# Minibinder replacements against a helix-and-loop site

A phenylalanine in one of the target's helices lies at the heart of this site, which also takes in nearby strands and a loop. The target is a protein from Pseudomonadota annotated as "RNA signal recognition particle 4.5S RNA", and the sequence used may be one domain of it. All structures and outcomes below were computed, and none was measured at the bench.

Target sequence: MSYVWGFLVAVPEENKAAYIESAGKSWPLFRDYGATAHWECWEEDVPEGEVTSFPMAVKREPGEKVVFSWVVFPDKATATRCHESFGNDRRWDDLSMPFDGKRMVYGYFDQVFAQTA

Starting binder, 72 residues: GSYTAEELVEIFEEFVENYDSSDLLDNSEFLLLRMFFVELLKDEEASPEEKERVRKALERYDEFMERIRRGR

This is the structural model for those sequences.
Amino acid sequence: MSYVWGFLVAVPEENKAAYIESAGKSWPLFRDYGATAHWECWEEDVPEGEVTSFPMAVKREPGEKVVFSWVVFPDKATATRCHESFGNDRRWDDLSMPFDGKRMVYGYFDQVFAQTA
Amino acid sequence: GSYTAEELVEIFEEFVENYDSSDLLDNSEFLLLRMFFVELLKDEEASPEEKERVRKALERYDEFMERIRRGR
């Protein structure tokens, strides 16, 4: 069963290009540590919500867009080694984080169902 | 919005103070902390004083992570 690191961020719209560039720089590092897929999805039509929503989860501010993202690993051990490298592999230092890190939402998930066409 | 130097240093110090060897793998906040330290050091709006506080904390972070790695 695959193991997923999922996250949400609120990115200022003017920082979209910088965000995409950073995601592109991060993929070789994730891949070197065994990641099998990386998705970054920019808000297109996301409801504001009443009880909860993607915008509420990240406390999105005017001029920002929600980015819904995940990185797939073959198992927990692989994901754990990759996550631990954030603290000791200096190649991560070259990435920018062109968003408010305090509002980042993240966690690990077991992939309990997956189909691809 | 963004983290201040004081907030980052506090997160670091609280984690180290309360560290249990079983917690590191389940504490994404602490593992991501290094990225936030580095981001503050790149921030042109951060003061030299703030950057120096974070630089010192980052050195302590790297020493802590090395110590944990050797203890496995």
């Amino acid at each position: 069963m695959s193991y997923v690191w999922g996250f949400l961020v609120a990115v200022p719209e003017e920082n979209k290009a910088a965000y995409i560039e950073s995601a592109g720089k991060s993929w070789p590092l994730f891949r070197d540590y065994g990641a099998t897929a990386h998705w970054e999805c920019w808000e297109e039509d996301v409801p504001e919500g009443e009880v909860t929503s993607f915008p509420m989860a990240v406390k999105r501010e005017p001029g920002e867009k929600v980015v819904f993202s995940w990185v797939v690993f073959p198992d927990k051990a692989t994901a754990t080694r990759c996550h631990e490298s954030f603290g000791n592999d200096r190649r991560w230092d070259d990435l920018s984080m062109p968003f408010d890190g305090k509002r980042m939402v993240y966690g690990y998930f077991d992939q309990v169902f997956a189909q691809t066409a | 919005g963004s983290y201040t130097a004081e907030e980052l240093v506090e997160i670091f110090e609280e984690f180290v103070e309360n560290y249990d060897s079983s917690d590191l793998l389940d504490n994404s906040e602490f593992l991501l902390l290094r990225m936030f330290f580095v981001e503050l050091l790149k921030d042109e709006e951060a003061s030299p004083e703030e950057k120096e506080r974070v630089r010192k904390a980052l050195e302590r972070y790297d020493e802590f992570m090395e110590r944990i790695r050797r203890g496995r």

The starting model laid the binder's second helix across the site, with further contacts from its N-terminal region, third helix and loops. Each trial made a replacement in the template, meaning the best design up to that point, and was compared with it.

## 1. Y3→R

Y3→R, in the binder's N-terminal loop, came out far behind in the prediction. Arginine rested against target K102 as tyrosine had, but it put a positive charge beside a lysine, probably a poorer match than an uncharged ring. Elsewhere, binder M35 traded target W92 for M97, and binder Y61 left target G87.

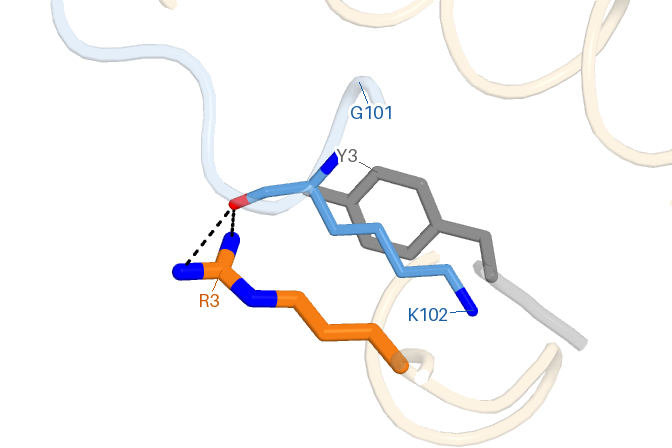
Y3→R beside target G101 and K102, with the old side chain in gray, the new one in orange and target residues in blue. Throughout, dashed lines are the polar contacts of just the one model drawn; a bond that most other predictions lack is treated as absent in the text.

## 2. L32→M

With L32→M in helix 2, predicted affinity held steady. Leucine had nestled against target W5, F86 and Y106, and methionine kept those partners while also reaching M104. This largely aromatic patch seemed to accept either hydrophobic side chain. The template kept leucine.

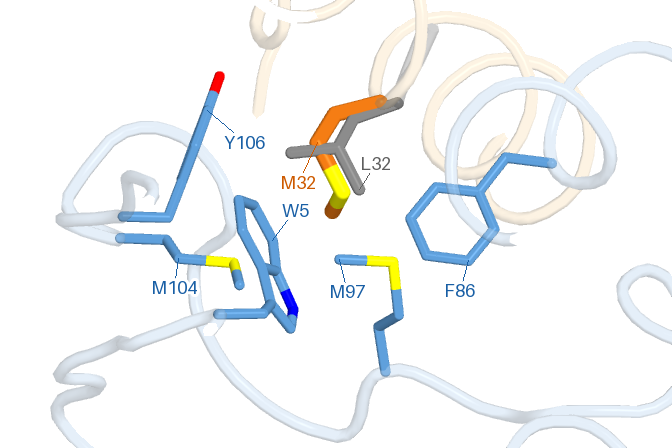
L32→M among target W5, F86, M97, M104 and Y106.

## 3. G1→R

The calculation was indifferent to G1→R at the binder's N-terminus. Glycine had only grazed target D100 and K102, and arginine did no more, forming no salt bridge with the aspartate.

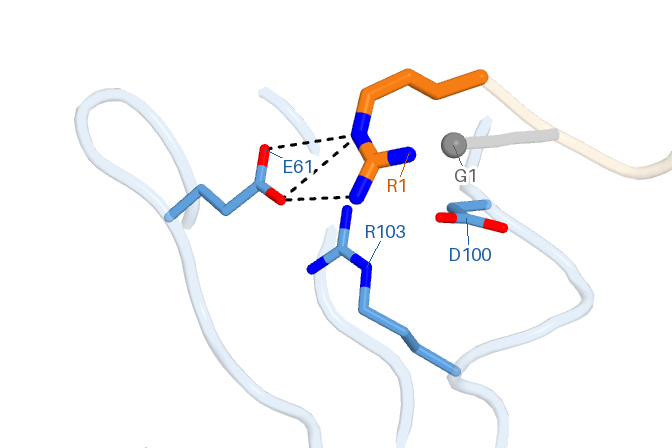
G1→R with target E61, D100 and R103.

## 4. L31→Q

L31→Q in helix 2 left the modelled interface about as good as before. Glutamine lay against target H83 and E84, like leucine, and added hydrogen bonding to the backbone of target G87. Binder S28 meanwhile shifted from target Y106 to H83. The new bonding may only have repaid the cost of taking a polar group out of water.

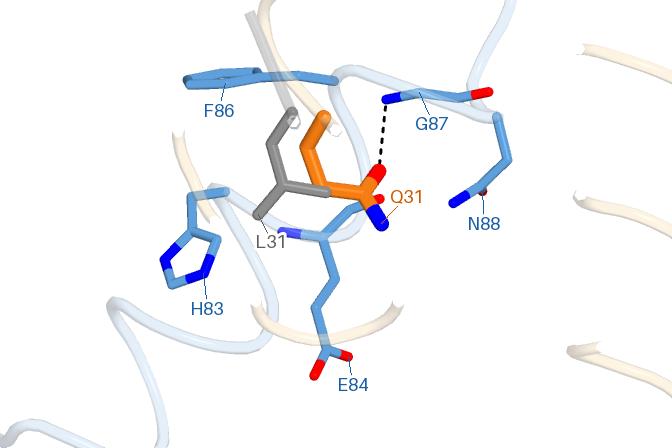
L31→Q near target H83, E84, F86, G87 and N88.

## 5. F36→W

F36→W in helix 2 came out ahead in the prediction and became the template. Phenylalanine had covered target M97 and G101, and tryptophan extended that coverage to F99. The broader ring plausibly suited a loop offering hydrophobic side chains and the exposed backbone of a glycine. Binder S2 also gained a hydrogen bond to the backbone of target G101, and binder M35 reached target M97.

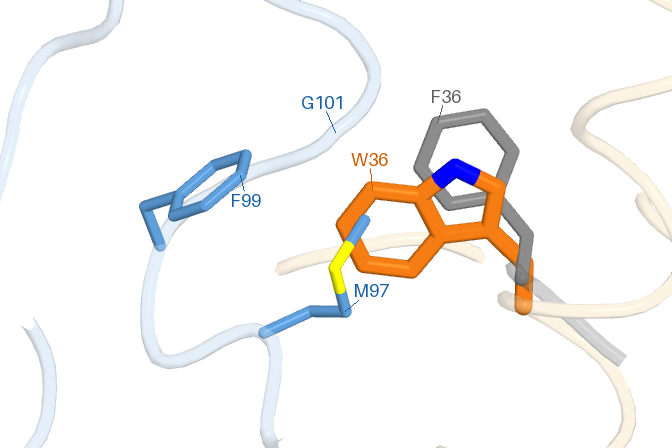
F36→W against target M97, F99 and G101.

## 6. L31→K

Predicted affinity fell with L31→K. Lysine kept leucine's contacts with target H83 and E84 but made no salt bridge to the glutamate, while binder D26 came close to that same negative charge. Since neutral glutamine had been tolerated, the likely cost was a charge held at the interface without a partner.

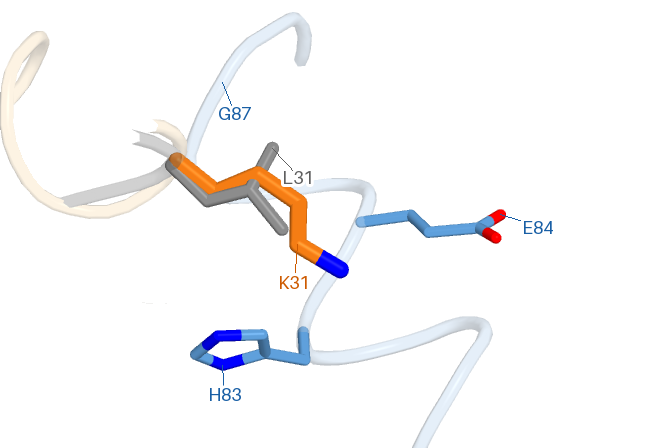
L31→K beside target H83, E84 and G87.

## 7. E39→V

E39→V in helix 2 was expected to bind about as well as the template. Glutamate had touched target S96 and M97 and hydrogen-bonded to the M97 backbone, whereas valine kept only the packing against M97. Shedding a charge near the target's acidic D93 and D94 may have offset the lost bond.

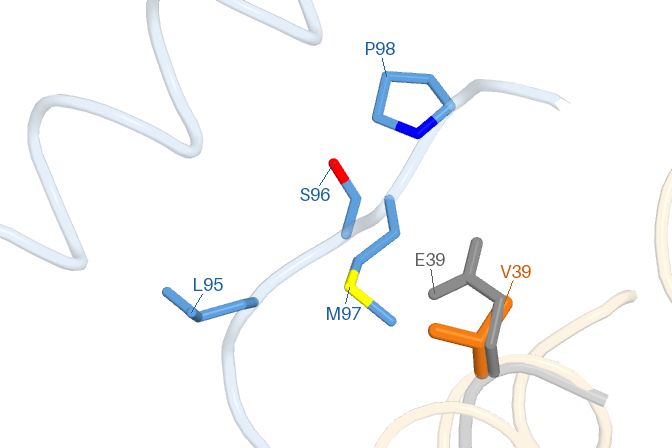
E39→V alongside target L95, S96, M97 and P98.

## 8. E39→N

The modelled interface improved with E39→N, which joined W36 in the template. Asparagine gave up the contact with target S96 but retained both the packing on M97 and the hydrogen bond to its backbone. Valine had also removed the charge, to no net benefit, so the advantage probably came from being neutral while still able to bond to the loop.

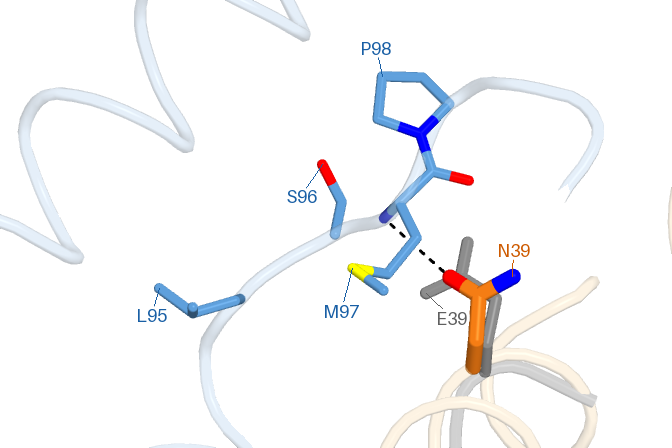
E39→N alongside target L95, S96, M97 and P98.

## 9. Y3→E

Y3→E was expected to be a much weaker binder. The template's tyrosine lay against target G101 and K102, but glutamate found no lasting contact, despite a charge complementary to the lysine. Binder S2 and S28 also lost their hydrogen bonds to target G101 and H83. With both charges now having fared badly here, the ring's flat surface looked like the feature that held this loop in place.

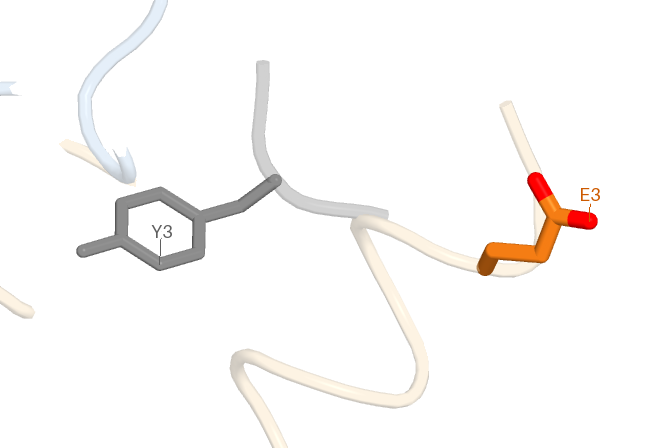
Y3→E, with the old binder superimposed on the new pose and no target residue near enough to draw.

## 10. M65→F

Predicted affinity rose with M65→F in helix 3, and the replacement was carried forward with W36 and N39. Methionine had only brushed target G87, while phenylalanine settled against G87 and N88. Glycine leaves a helix surface open, which probably gave the rigid ring room to lie close. Binder L32 also regained target W5, although binder Y61 lost G87 and binder S28 lost its hydrogen bond to H83.

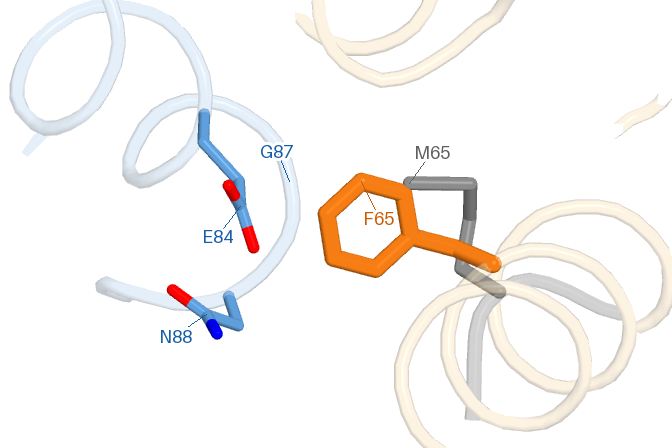
M65→F near target E84, G87 and N88.

## 11. R34→Y

The calculation strongly disfavored R34→Y in helix 2. Arginine had lain against target G87 and R90 and formed a salt bridge with D93. Tyrosine kept that packing, added target F86 and hydrogen-bonded to R90, but the salt bridge was gone, as was the bond from binder N39 to target M97. Pairing with D93 apparently mattered more than relieving the repulsion between the two arginines.

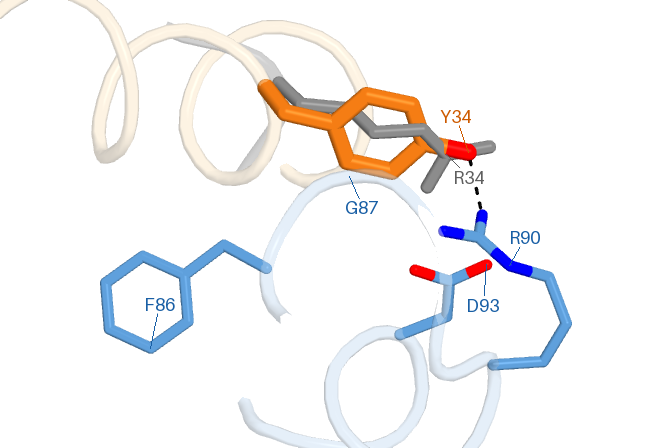
R34→Y among target F86, G87, R90 and D93.

## 12. R34→K

R34→K sent predicted affinity sharply down. Although still positive, lysine made no salt bridge to target D93 and left R90, instead touching G87 and bonding to its backbone. Binder M35 and N39 also lost packing on target W92 and M97, respectively. Charge alone was evidently not enough, and arginine's reach and broad guanidinium group were the likely difference.

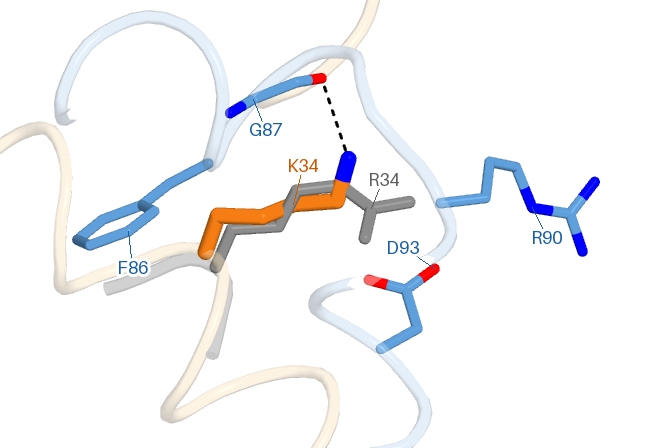
R34→K among target F86, G87, R90 and D93.

## 13. L25→P

L25→P, in the loop before helix 2, came out behind in the prediction. Leucine made only glancing contact with target E84 in this template, and proline had no stable partner. The salt bridge from binder R72 to E84 also disappeared. Proline's restricted backbone may have reshaped the loop, since so little direct contact was at stake.

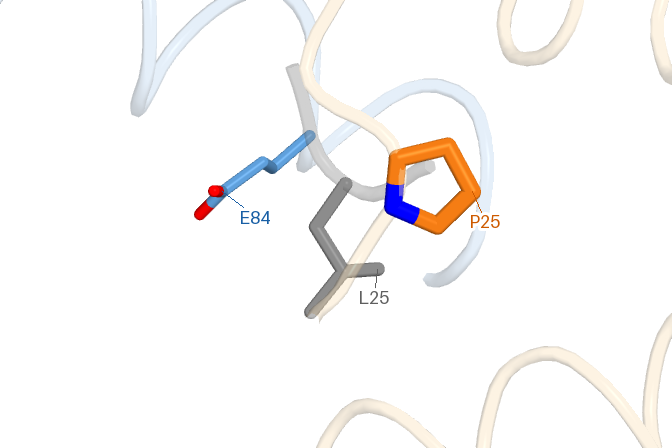
L25→P near target E84.

## 14. S2→G

S2→G in the N-terminal loop made no appreciable difference to predicted affinity. Serine's hydrogen bond to the backbone of target G101 gave way to one from the new glycine's backbone to target K102, and binder G1 bonded to G101 through the main chain. The flexible terminus seemed able to substitute one attachment for another. Serine stayed.

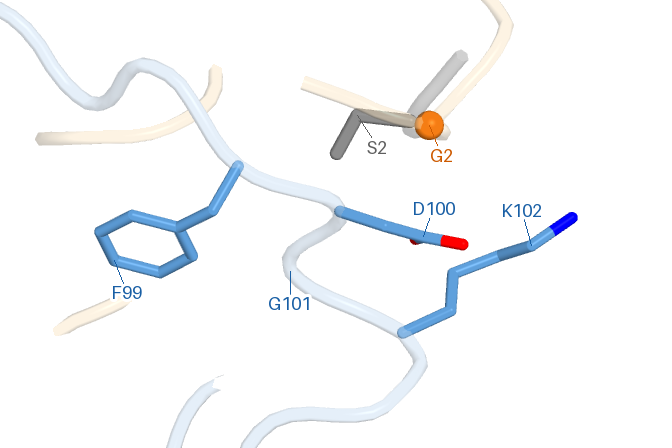
S2→G beside target F99, D100, G101 and K102.

## 15. R34→I

With R34→I the modelled interface deteriorated severely. The variant could not be placed on the target with confidence, so its contacts could not be interpreted. A short, branched hydrocarbon cannot reproduce arginine's salt bridge to target D93, the interaction that tyrosine and lysine had also lacked.

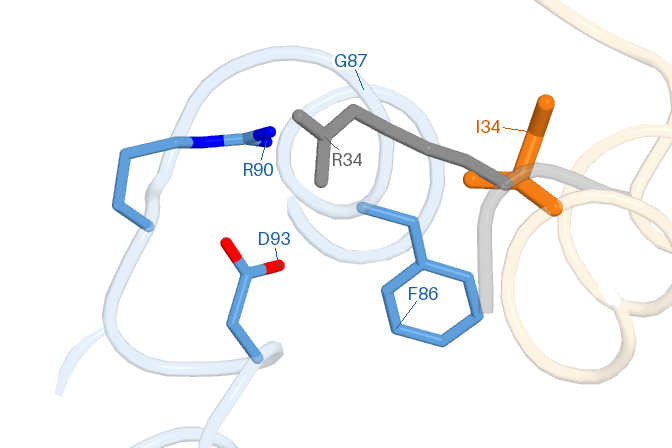
R34→I, with the variant superimposed on the earlier design's pose beside target F86, G87, R90 and D93.

## 16. M35→L

M35→L in helix 2 finished level with the template in the prediction. Methionine had touched target F86, W92 and M97, and the shorter leucine kept F86 and M97. Hydrophobic contact with those residues appeared sufficient without W92. Methionine was retained.

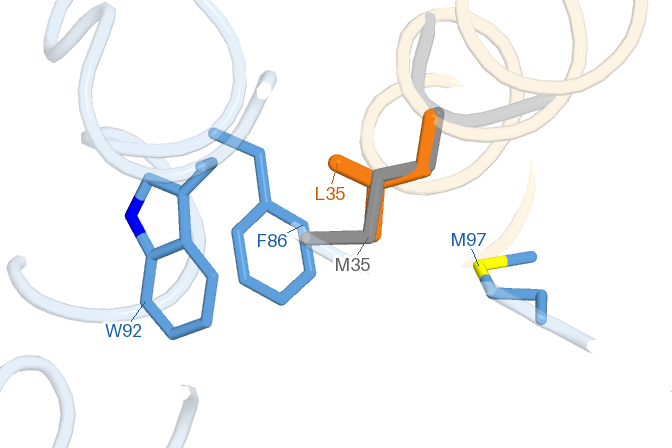
M35→L against target F86, W92 and M97.

## 17. G1→S

Predicted affinity was essentially unmoved by G1→S. Serine, like glycine, merely skimmed target D100. Together with the arginine variant, this suggested that the binder's first residue contributed little to the interface.

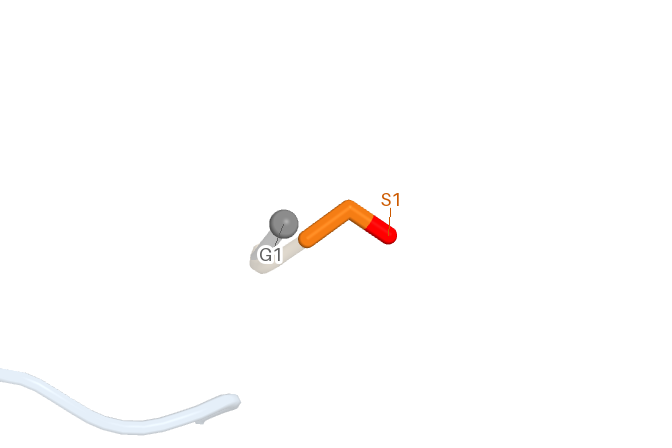
G1→S, with no target residue near enough to draw.

## 18. V38→Y

V38→Y in helix 2 was disfavored by the calculation. Tyrosine leaned on target D93 as valine had, but binder R34, a helical turn away, lost its packing against target R90. New hydrogen bonds from binder S28 to target H83 and from binder K42 to the D94 backbone did not compensate. The bulky ring may have disturbed the arginine's fit.

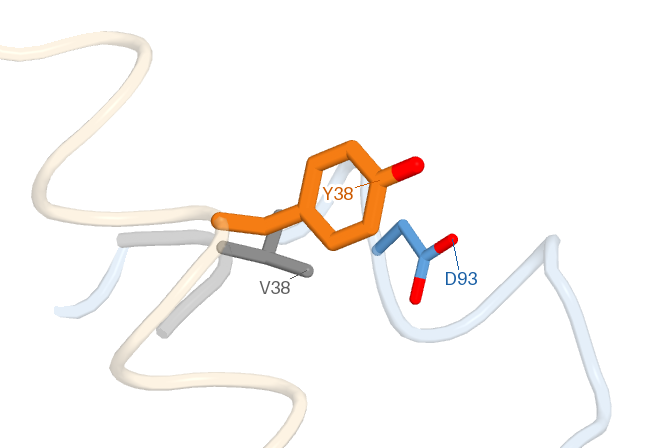
V38→Y beside target D93.

## What this target wants from a binder

The best design carried F36→W/E39→N/M65→F. It came out far ahead of the start in the prediction, and its interface was modelled with confidence.

Final binder: GSYTAEELVEIFEEFVENYDSSDLLDNSEFLLLRMWFVNLLKDEEASPEEKERVRKALERYDEFFERIRRGR

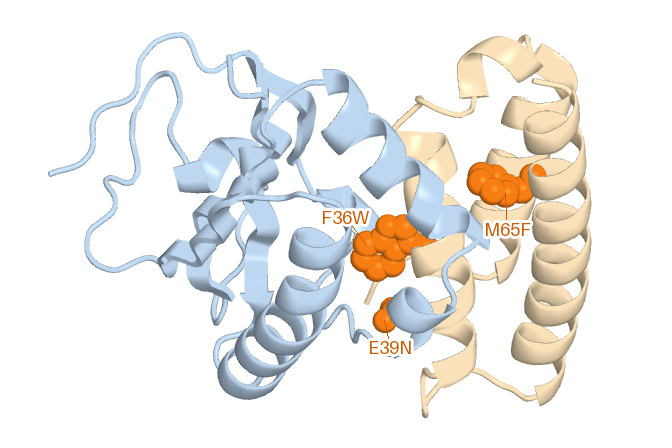
The final complex, with the target in pale blue, the binder in pale orange and side chains that differ from the start as orange spheres.

The predictions favored keeping two binder residues above all: R34, which formed the salt bridge to target D93, and Y3, whose ring lay against target G101 and K102. Every replacement tried at either position carried a large predicted cost, even the conservative change from arginine to lysine.

At the center, the calculation supported hydrophobic side chains at binder positions 32 and 35 around target F86, with leucine or methionine serving at either. It preferred tryptophan at 36 to cover target M97, F99 and G101, a neutral hydrogen-bonding asparagine at 39 for the M97 backbone, and phenylalanine at 65 over target G87 and N88. Binder E7, S28, K42 and R72 also contacted the target but were never varied, so their importance remained untested.

Binder positions 1 and 2 tolerated the replacements tried, and position 31 accepted leucine or glutamine. The predictions argued against lysine at 31, proline at 25 and a bulky tyrosine in place of valine at 38. They also gave no reward for simply placing a charge near its opposite on the target, favoring instead side chains that could reach their partners and leave neighboring contacts largely intact.